# Mutating a minibinder against ribosomal protein uS15

The target is small ribosomal subunit protein uS15 from Alkaliphilus oremlandii.

Target sequence: MIQENKKTIIDTFKTHENDTGSPEVQIALLTERINHLNEHLKSHKKDFHSRRGLLKMVGKRRNLLNYLKDRDIERYREIIAKLGLRK

Starting binder sequence: SEKLEAAERFFILLYKALKEAGIIDIDEEQAEDFYEVFLEQLEQAPGYVEEIAQFLFSVFAGIDDEDFEEDFEEVLEGNEDLEEAFEDLKEKFQ

Here is the predicted structure of the unmutated complex.
Amino acid sequence: MIQENKKTIIDTFKTHENDTGSPEVQIALLTERINHLNEHLKSHKKDFHSRRGLLKMVGKRRNLLNYLKDRDIERYREIIAKLGLRK
Amino acid sequence: SEKLEAAERFFILLYKALKEAGIIDIDEEQAEDFYEVFLEQLEQAPGYVEEIAQFLFSVFAGIDDEDFEEDFEEVLEGNEDLEEAFEDLKEKFQ
């Protein structure tokens, strides 16, 4: 299930046929992992390693968003709109 | 609400304290994202306020290992407003 979600995300956000590493794909994969981990933590309140890891992933995603924004503002605007993220 | 005010006060004071000390490892855009997650975690797990605050500190300071509790205590001891905000945060989310 998680691996099928990864493939769907890569196919949805890829910028060309063989794209597995563009900022858009990485941001989308991080967003799925963040959402999944947040749901996991609702029922695993003492999983402190994962709870700290959630914060780290949010920071990584913002760094990638900022990188994309600096290189191509239109791609940045598109990905935040597609994923429903804060500017 | 008193919970939201306590969370915001602690968050802002922590950010400012680390920025003024020159050990902040995040920027303002990341800080906004972190606040949203911080608040969600506090509401989701109110019995673990101290741990959640320590994790936030570790991320703000860019500490990658597991030995950050003493560093957090030192920051609190050096900043009376931050220490008061931390105690208020623990009280409001108990």

All structures and binding outcomes here are computed predictions, and none comes from an assay.

## 1. E29T+Q44F+F60L

E29T+Q44F+F60L scores far below the starting binder, which remains the working design. Binder Glu29 originally forms a salt bridge with target Lys69, while binder Gln44 hydrogen-bonds to target Asn38 and Arg51. Neutral threonine and nonpolar phenylalanine cannot reproduce these bonds. Binder Phe60 has no consistent target contact. The mutant cannot be placed reliably on the target, so its own contacts are unknown.

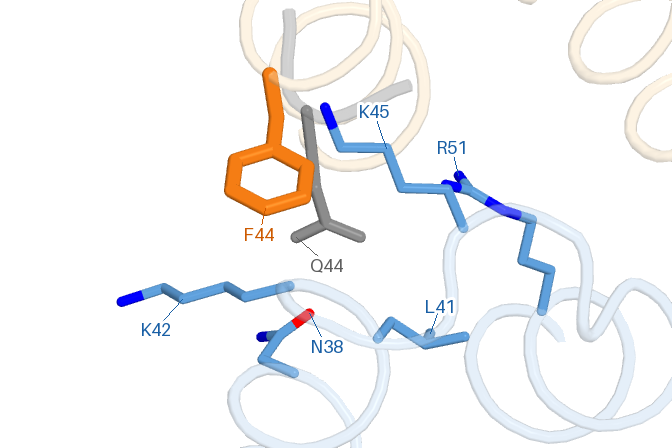
Q44F near target Asn38, Leu41, Lys42, Lys45 and Arg51, with the old side chain gray, the new one orange and target residues blue. Here and below, any dashes link polar atoms that lie close in one sampled model; the discussion ignores those that don't recur across predictions.

## 2. E29Q+F55N+L56Q

E29Q+F55N+L56Q is expected to reduce affinity sharply. Binder Phe55 lies against target Phe48, Arg51 and Arg52, and binder Leu56 grazes target Leu55. Amides remove hydrophobic surface at both positions, along with the charge of binder Glu29. Any of these losses could explain why no dependable binding mode emerges.

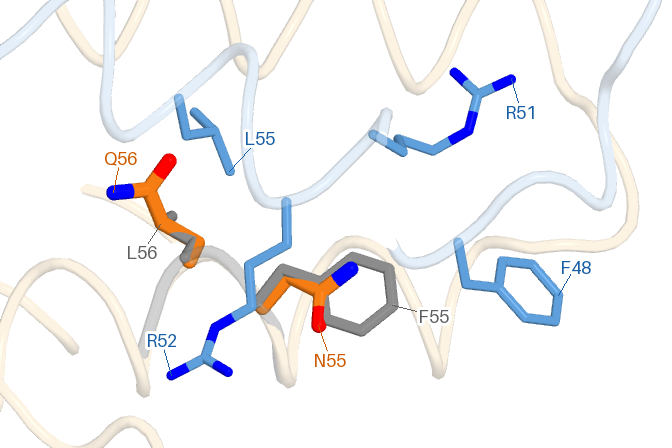
F55N and L56Q overlaid on the earlier pose, with target Phe48, Arg51, Arg52 and Leu55.

## 3. D27S+E51D

D27S+E51D gives a poorer predicted binder. Binder Asp27 only brushes target Asn66, and binder Glu51 rests on target Phe48. The shorter aspartate may not reach that ring, but the mutant's placement is uncertain and these modest contacts explain little.

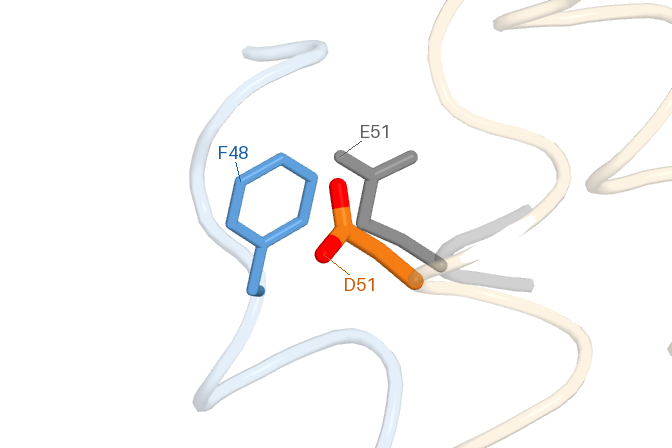
E51D beside target Phe48.

## 4. E29T+Q44F

The pair E29T+Q44F is computed to be unfavorable. It removes the groups that bond to target Lys69, Asn38 and Arg51, and no clear pose results. The drop is smaller than in mutant 1, suggesting that F60L does additional harm there, perhaps within the binder's fold.

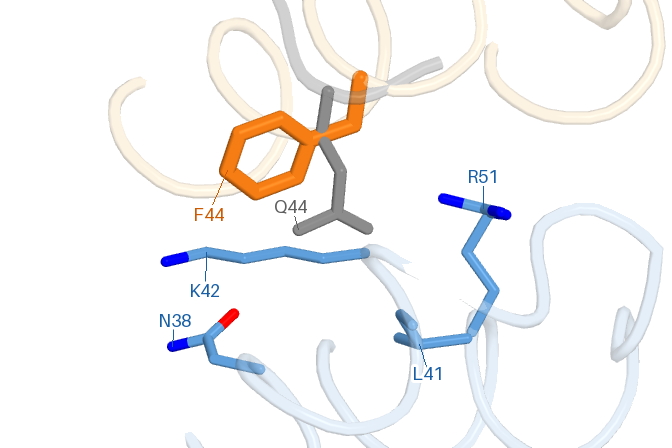
Q44F among target Asn38, Leu41, Lys42 and Arg51.

## 5. D33E+E40L+A45D

With D33E+E40L+A45D, the mutant scores far below the working design. Binder Asp33 forms salt bridges with target Arg62 and Arg86, and glutamate may be too long to preserve their geometry. Binder Glu40 skims target Asn38, as binder Ala45 does target Lys45 and Arg51. The new contacts are unresolved, and any of the three mutations could be responsible.

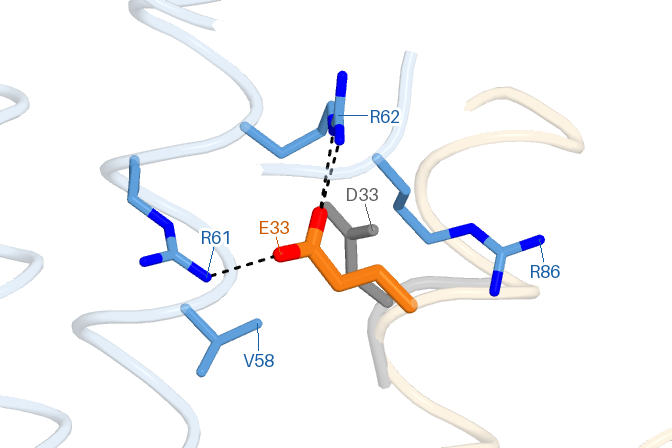
D33E with target Val58, Arg61, Arg62 and Arg86.

## 6. D64A+E66Y

D64A+E66Y makes a much poorer predicted binder. Both original loop residues lightly touch target Arg52, and binder Asp64 also approaches target Lys56. Such faint contacts hardly explain the loss of a reliable pose, though removing two acids may weaken attraction to this basic surface.

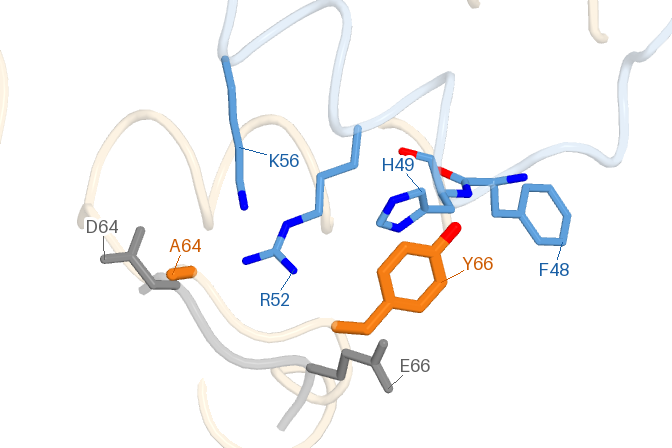
D64A and E66Y overlaid on the earlier pose, with target Phe48, His49, Arg52 and Lys56.

## 7. Y48S+F55S

Y48S+F55S is expected to reduce affinity. Binder Tyr48 leans on target Lys46 and Phe48, while binder Phe55 covers target Phe48, Arg51 and Arg52. The mutant's position is unclear, but two small serines probably leave much of this patch uncovered.

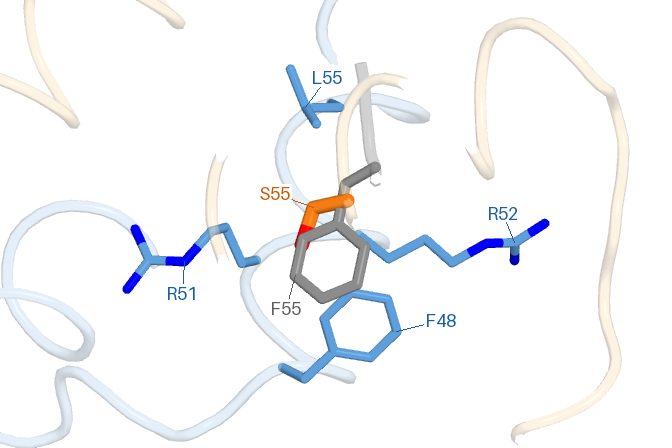
F55S facing target Phe48, Arg51, Arg52 and Leu55.

## 8. Q44K+F55D

Q44K+F55D scores below the working design. The binder docks differently: its Asp55 leaves the patch around target Phe48 to contact target Val58 and form a salt bridge with target Arg62. Binder Lys44 only grazes target Asn63, losing the glutamine's hydrogen bonds. The new ion pair apparently does not repay the loss of the original arrangement.

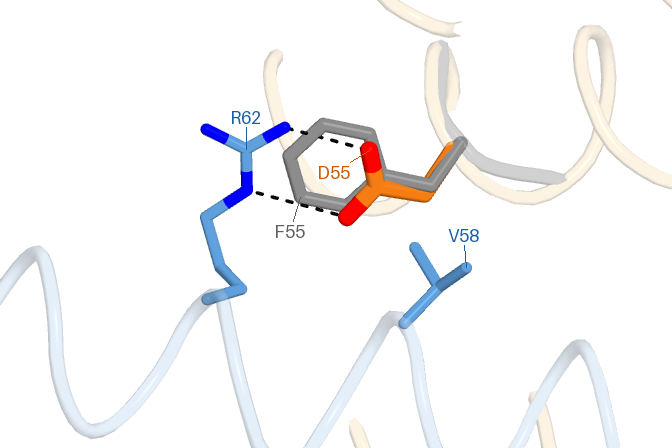
F55D near target Val58 and Arg62, with the old binder superimposed on the new pose.

## 9. V37N+I63E

Combining V37N+I63E is computed to be unfavorable. Binder Val37 sits on a hydrophobic patch of target Leu54, Leu55 and Val58, where an amide would likely lack hydrogen-bond partners. Binder Ile63 bonds to target Arg52 through its backbone, which glutamate could also do in principle. The new complex is too uncertain to check either idea.

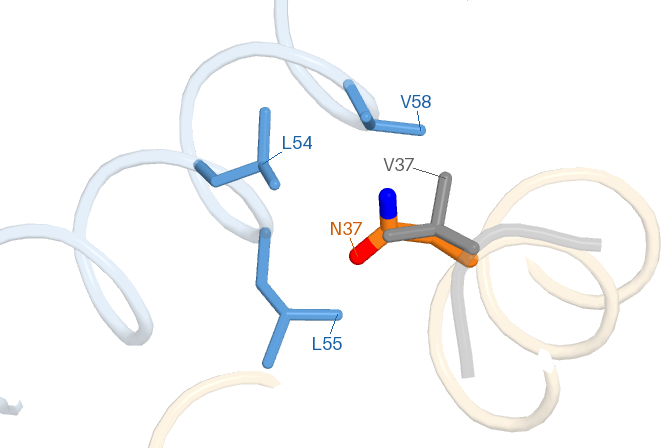
V37N against target Leu54, Leu55 and Val58.

## 10. D33W+D65W

For D33W+D65W, the prediction is a large loss of affinity. Tryptophan cannot replace binder Asp33's salt bridges to target Arg62 and Arg86. Its bulk may also disturb the loop where binder Asp65 makes a backbone hydrogen bond to target Arg52. No trustworthy docking is found.

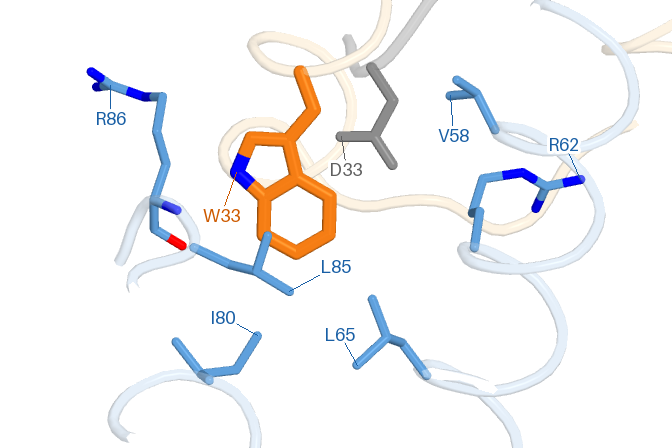
D33W with target Val58, Arg62, Leu65, Ile80, Leu85 and Arg86.

## 11. E32L+I52E+F55Q

E32L+I52E+F55Q is computed to be strongly unfavorable. Leucine removes the charge that pairs binder Glu32 with target Arg86. Binder Ile52 and Phe55, which both press against target Arg51, become polar. Lost hydrophobic packing is a plausible cause, although the mutant's contacts cannot be assigned.

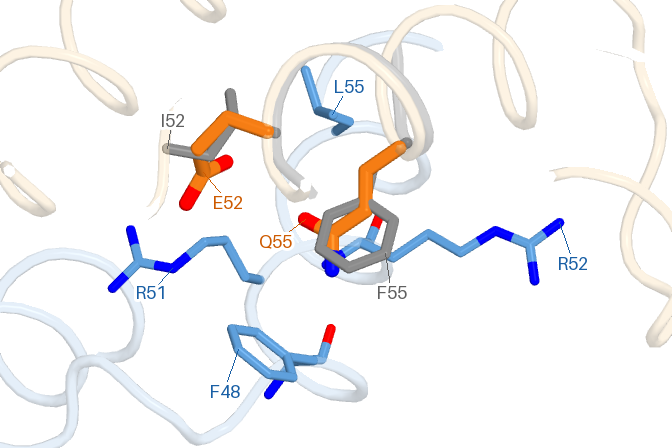
F55Q and I52E overlaid on the earlier pose, with target Phe48, Arg51, Arg52 and Leu55.

## 12. E32L+Q44K+D65V

E32L+Q44K+D65V scores far below the working design. The binder gives up two acids, including the partner of target Arg86, and gains a lysine at a position next to target Lys42, Lys45 and Arg51. Poorer charge complementarity may be why it finds no definite orientation.

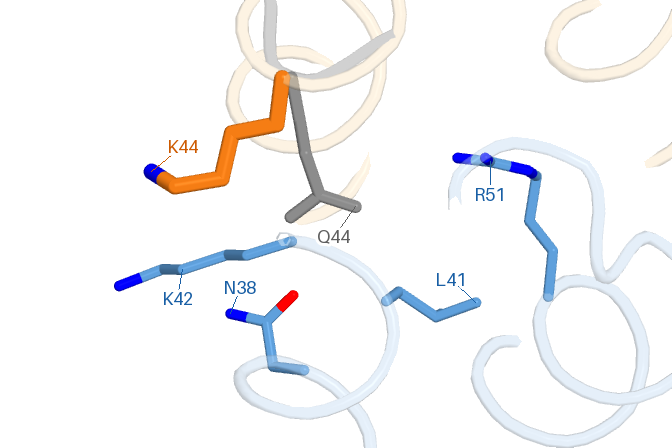
Q44K near target Asn38, Leu41, Lys42 and Arg51.

## 13. Q44F+V49T+F55E

Q44F+V49T+F55E is expected to enhance affinity and becomes the working design. Binder Glu55 keeps the phenylalanine's contacts with target Phe48, Arg51 and Arg52 and adds a salt bridge to that Arg51. Binder Phe44 loses the glutamine's side-chain hydrogen bonds but still rests on target Lys42 and keeps the backbone bond to target Lys45. Binder Gln41 trades its bond to the backbone of target Arg51 for bonds to that side chain and target Asn38. Binder position 49 makes no lasting contact either way.

Glutamate may offer a combination of reach and charge that asparagine, serine, aspartate and glutamine lack at binder position 55, but no mutant isolates its effect.

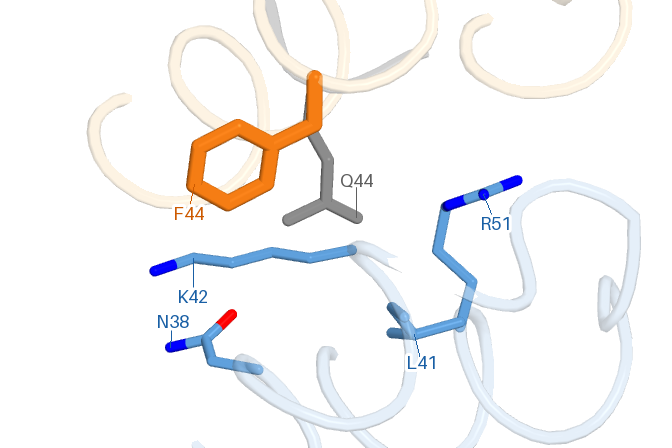
Q44F alongside target Asn38, Leu41, Lys42 and Arg51.

## 14. I23K+E29T

Adding I23K+E29T gives a better predicted binder, and both mutations are carried forward. In the preceding design, binder Glu29 lies against target Arg62 and hydrogen-bonds to target Asn66; threonine keeps only the hydrogen bond. Binder position 23 has no stable target contact before or after, and binder Gln41 loses its bond to target Asn38. The contacts do not explain the gain. E29T also appears in mutants 1 and 4, so its value may depend on context, or I23K may be responsible.

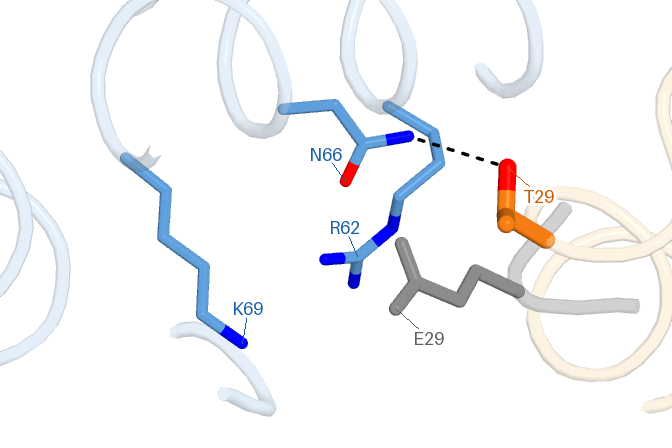
E29T with target Arg62, Asn66 and Lys69.

## 15. F34Y+E55Y+F68I

F34Y+E55Y+F68I is expected to reduce affinity greatly. Binder Tyr34 still covers target Leu55 and Gly59. Binder Tyr55 retains target Phe48 and Arg52 but loses both packing and the salt bridge with target Arg51, which binder Ile52 also releases. Binder Ile68 no longer holds target Arg52 as the phenylalanine does. A looser grip on these arginines probably contributes.

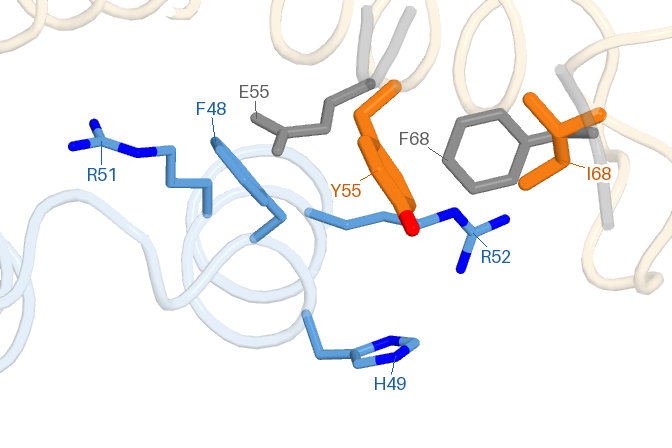
E55Y and F68I near target Phe48, His49, Arg51 and Arg52.

## 16. E32K+E55F

E32K+E55F scores far below the working design. Restoring phenylalanine removes the acid paired with target Arg51, and lysine puts a positive charge where binder Glu32 now just brushes target Arg86. The pose is unreliable, and either charge change could account for the drop.

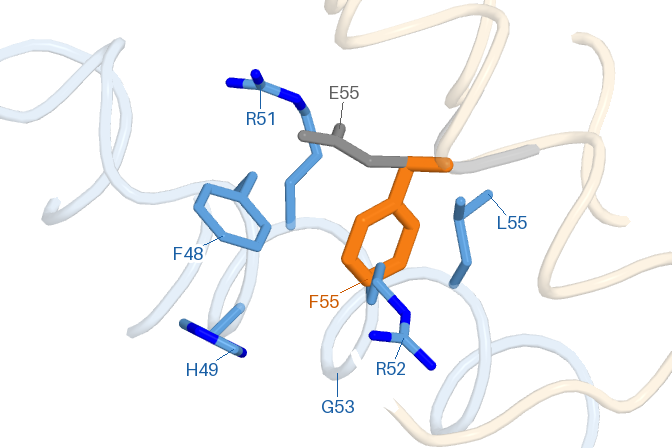
E55F overlaid on the earlier pose, with target Phe48, His49, Arg51, Arg52, Gly53 and Leu55.

## 17. D33S+F34S+D64Q

D33S+F34S+D64Q yields a much poorer predicted binder. In the working design, binder Asp33 and Asp64 form salt bridges with target Arg62 and Lys56, respectively. Binder Phe34 lies over target Leu55 and Gly59, where glycine leaves room for a ring. Removing both charges and the ring likely undermines these anchors, and the mutant has no well-defined placement.

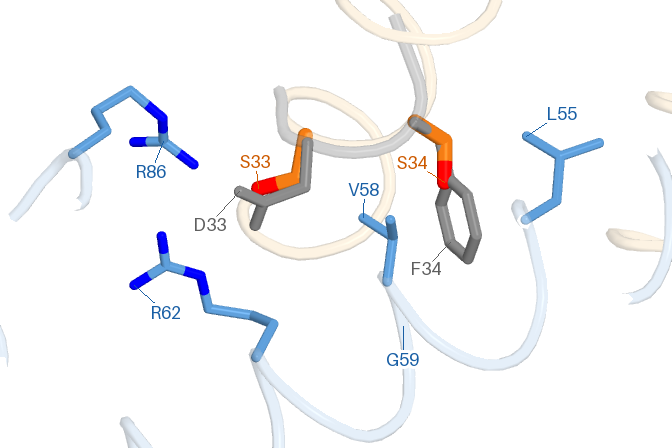
D33S and F34S overlaid on the earlier pose, with target Leu55, Val58, Gly59, Arg62 and Arg86.

## 18. E51R+L56V+V59A

E51R+L56V+V59A is computed to be highly unfavorable. Binder Ala59 loses the valine's contact with target Leu55. Binder position 56 still grazes that leucine, and binder position 51 has no steady partner before or after. The binder shifts, separating its Glu55 from target Phe48, its Ser58 from target Arg52 and its Asp64 from target Lys56. The smaller hydrophobic side chains may let the helix slip.

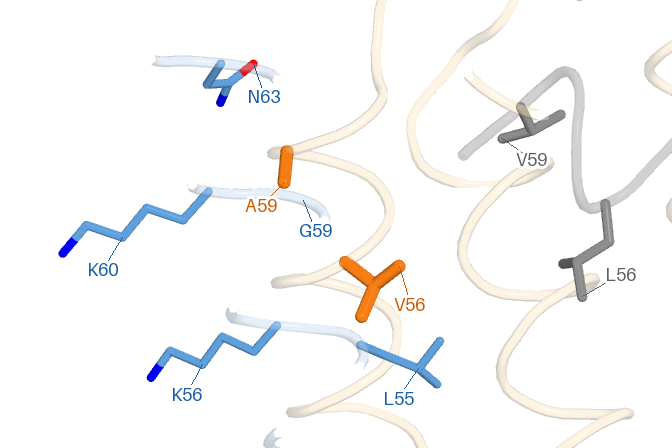
V59A and L56V near target Leu55, Lys56, Gly59, Lys60 and Asn63, with the old binder superimposed on the new pose.

## What the predictions favor

The best design is mutant 14, which carries I23K+E29T+Q44F+V49T+F55E. It scores far above the starting binder, and its interface is predicted with confidence.

Final binder sequence: SEKLEAAERFFILLYKALKEAGKIDIDETQAEDFYEVFLEQLEFAPGYTEEIAQELFSVFAGIDDEDFEEDFEEVLEGNEDLEEAFEDLKEKFQ

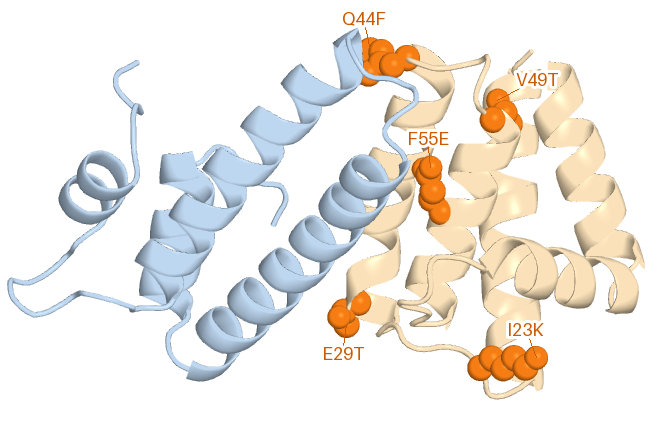
The final complex, with the target pale blue, the binder pale orange and side chains that differ from the start as orange spheres.

The predictions favor a hydrophobic center bordered by acids, although mutations always come in groups here, so each position's role is an inference. At the center, binder Phe34, Val37 and Val59 cover the patch formed by target Leu54, Leu55, Val58 and Gly59. Around it, binder Asp33, Glu36, Glu55 and Asp64 pair with target Arg62, Arg86, Arg51 and Lys56, respectively.

The target's long basic side chains also offer surfaces for nonpolar and aromatic groups. Binder Ile52 lies against target Arg51, binder Phe68 against target Arg52, and binder Phe44 and Tyr48 along target Lys42, Lys45 and Lys46. Glutamate at binder position 55 supplies both packing and charge. Neutral polar side chains complete the interface, with binder Thr29 hydrogen-bonding to target Asn66, binder Gln30 to target Gly59 and Asn63, and binder Ser58 to target Arg52.

The predictions generally disfavor shrinking the central hydrophobic residues or making them polar, stripping acids from binder positions 33, 55 and 64, and placing lysine next to the target's own positive charges.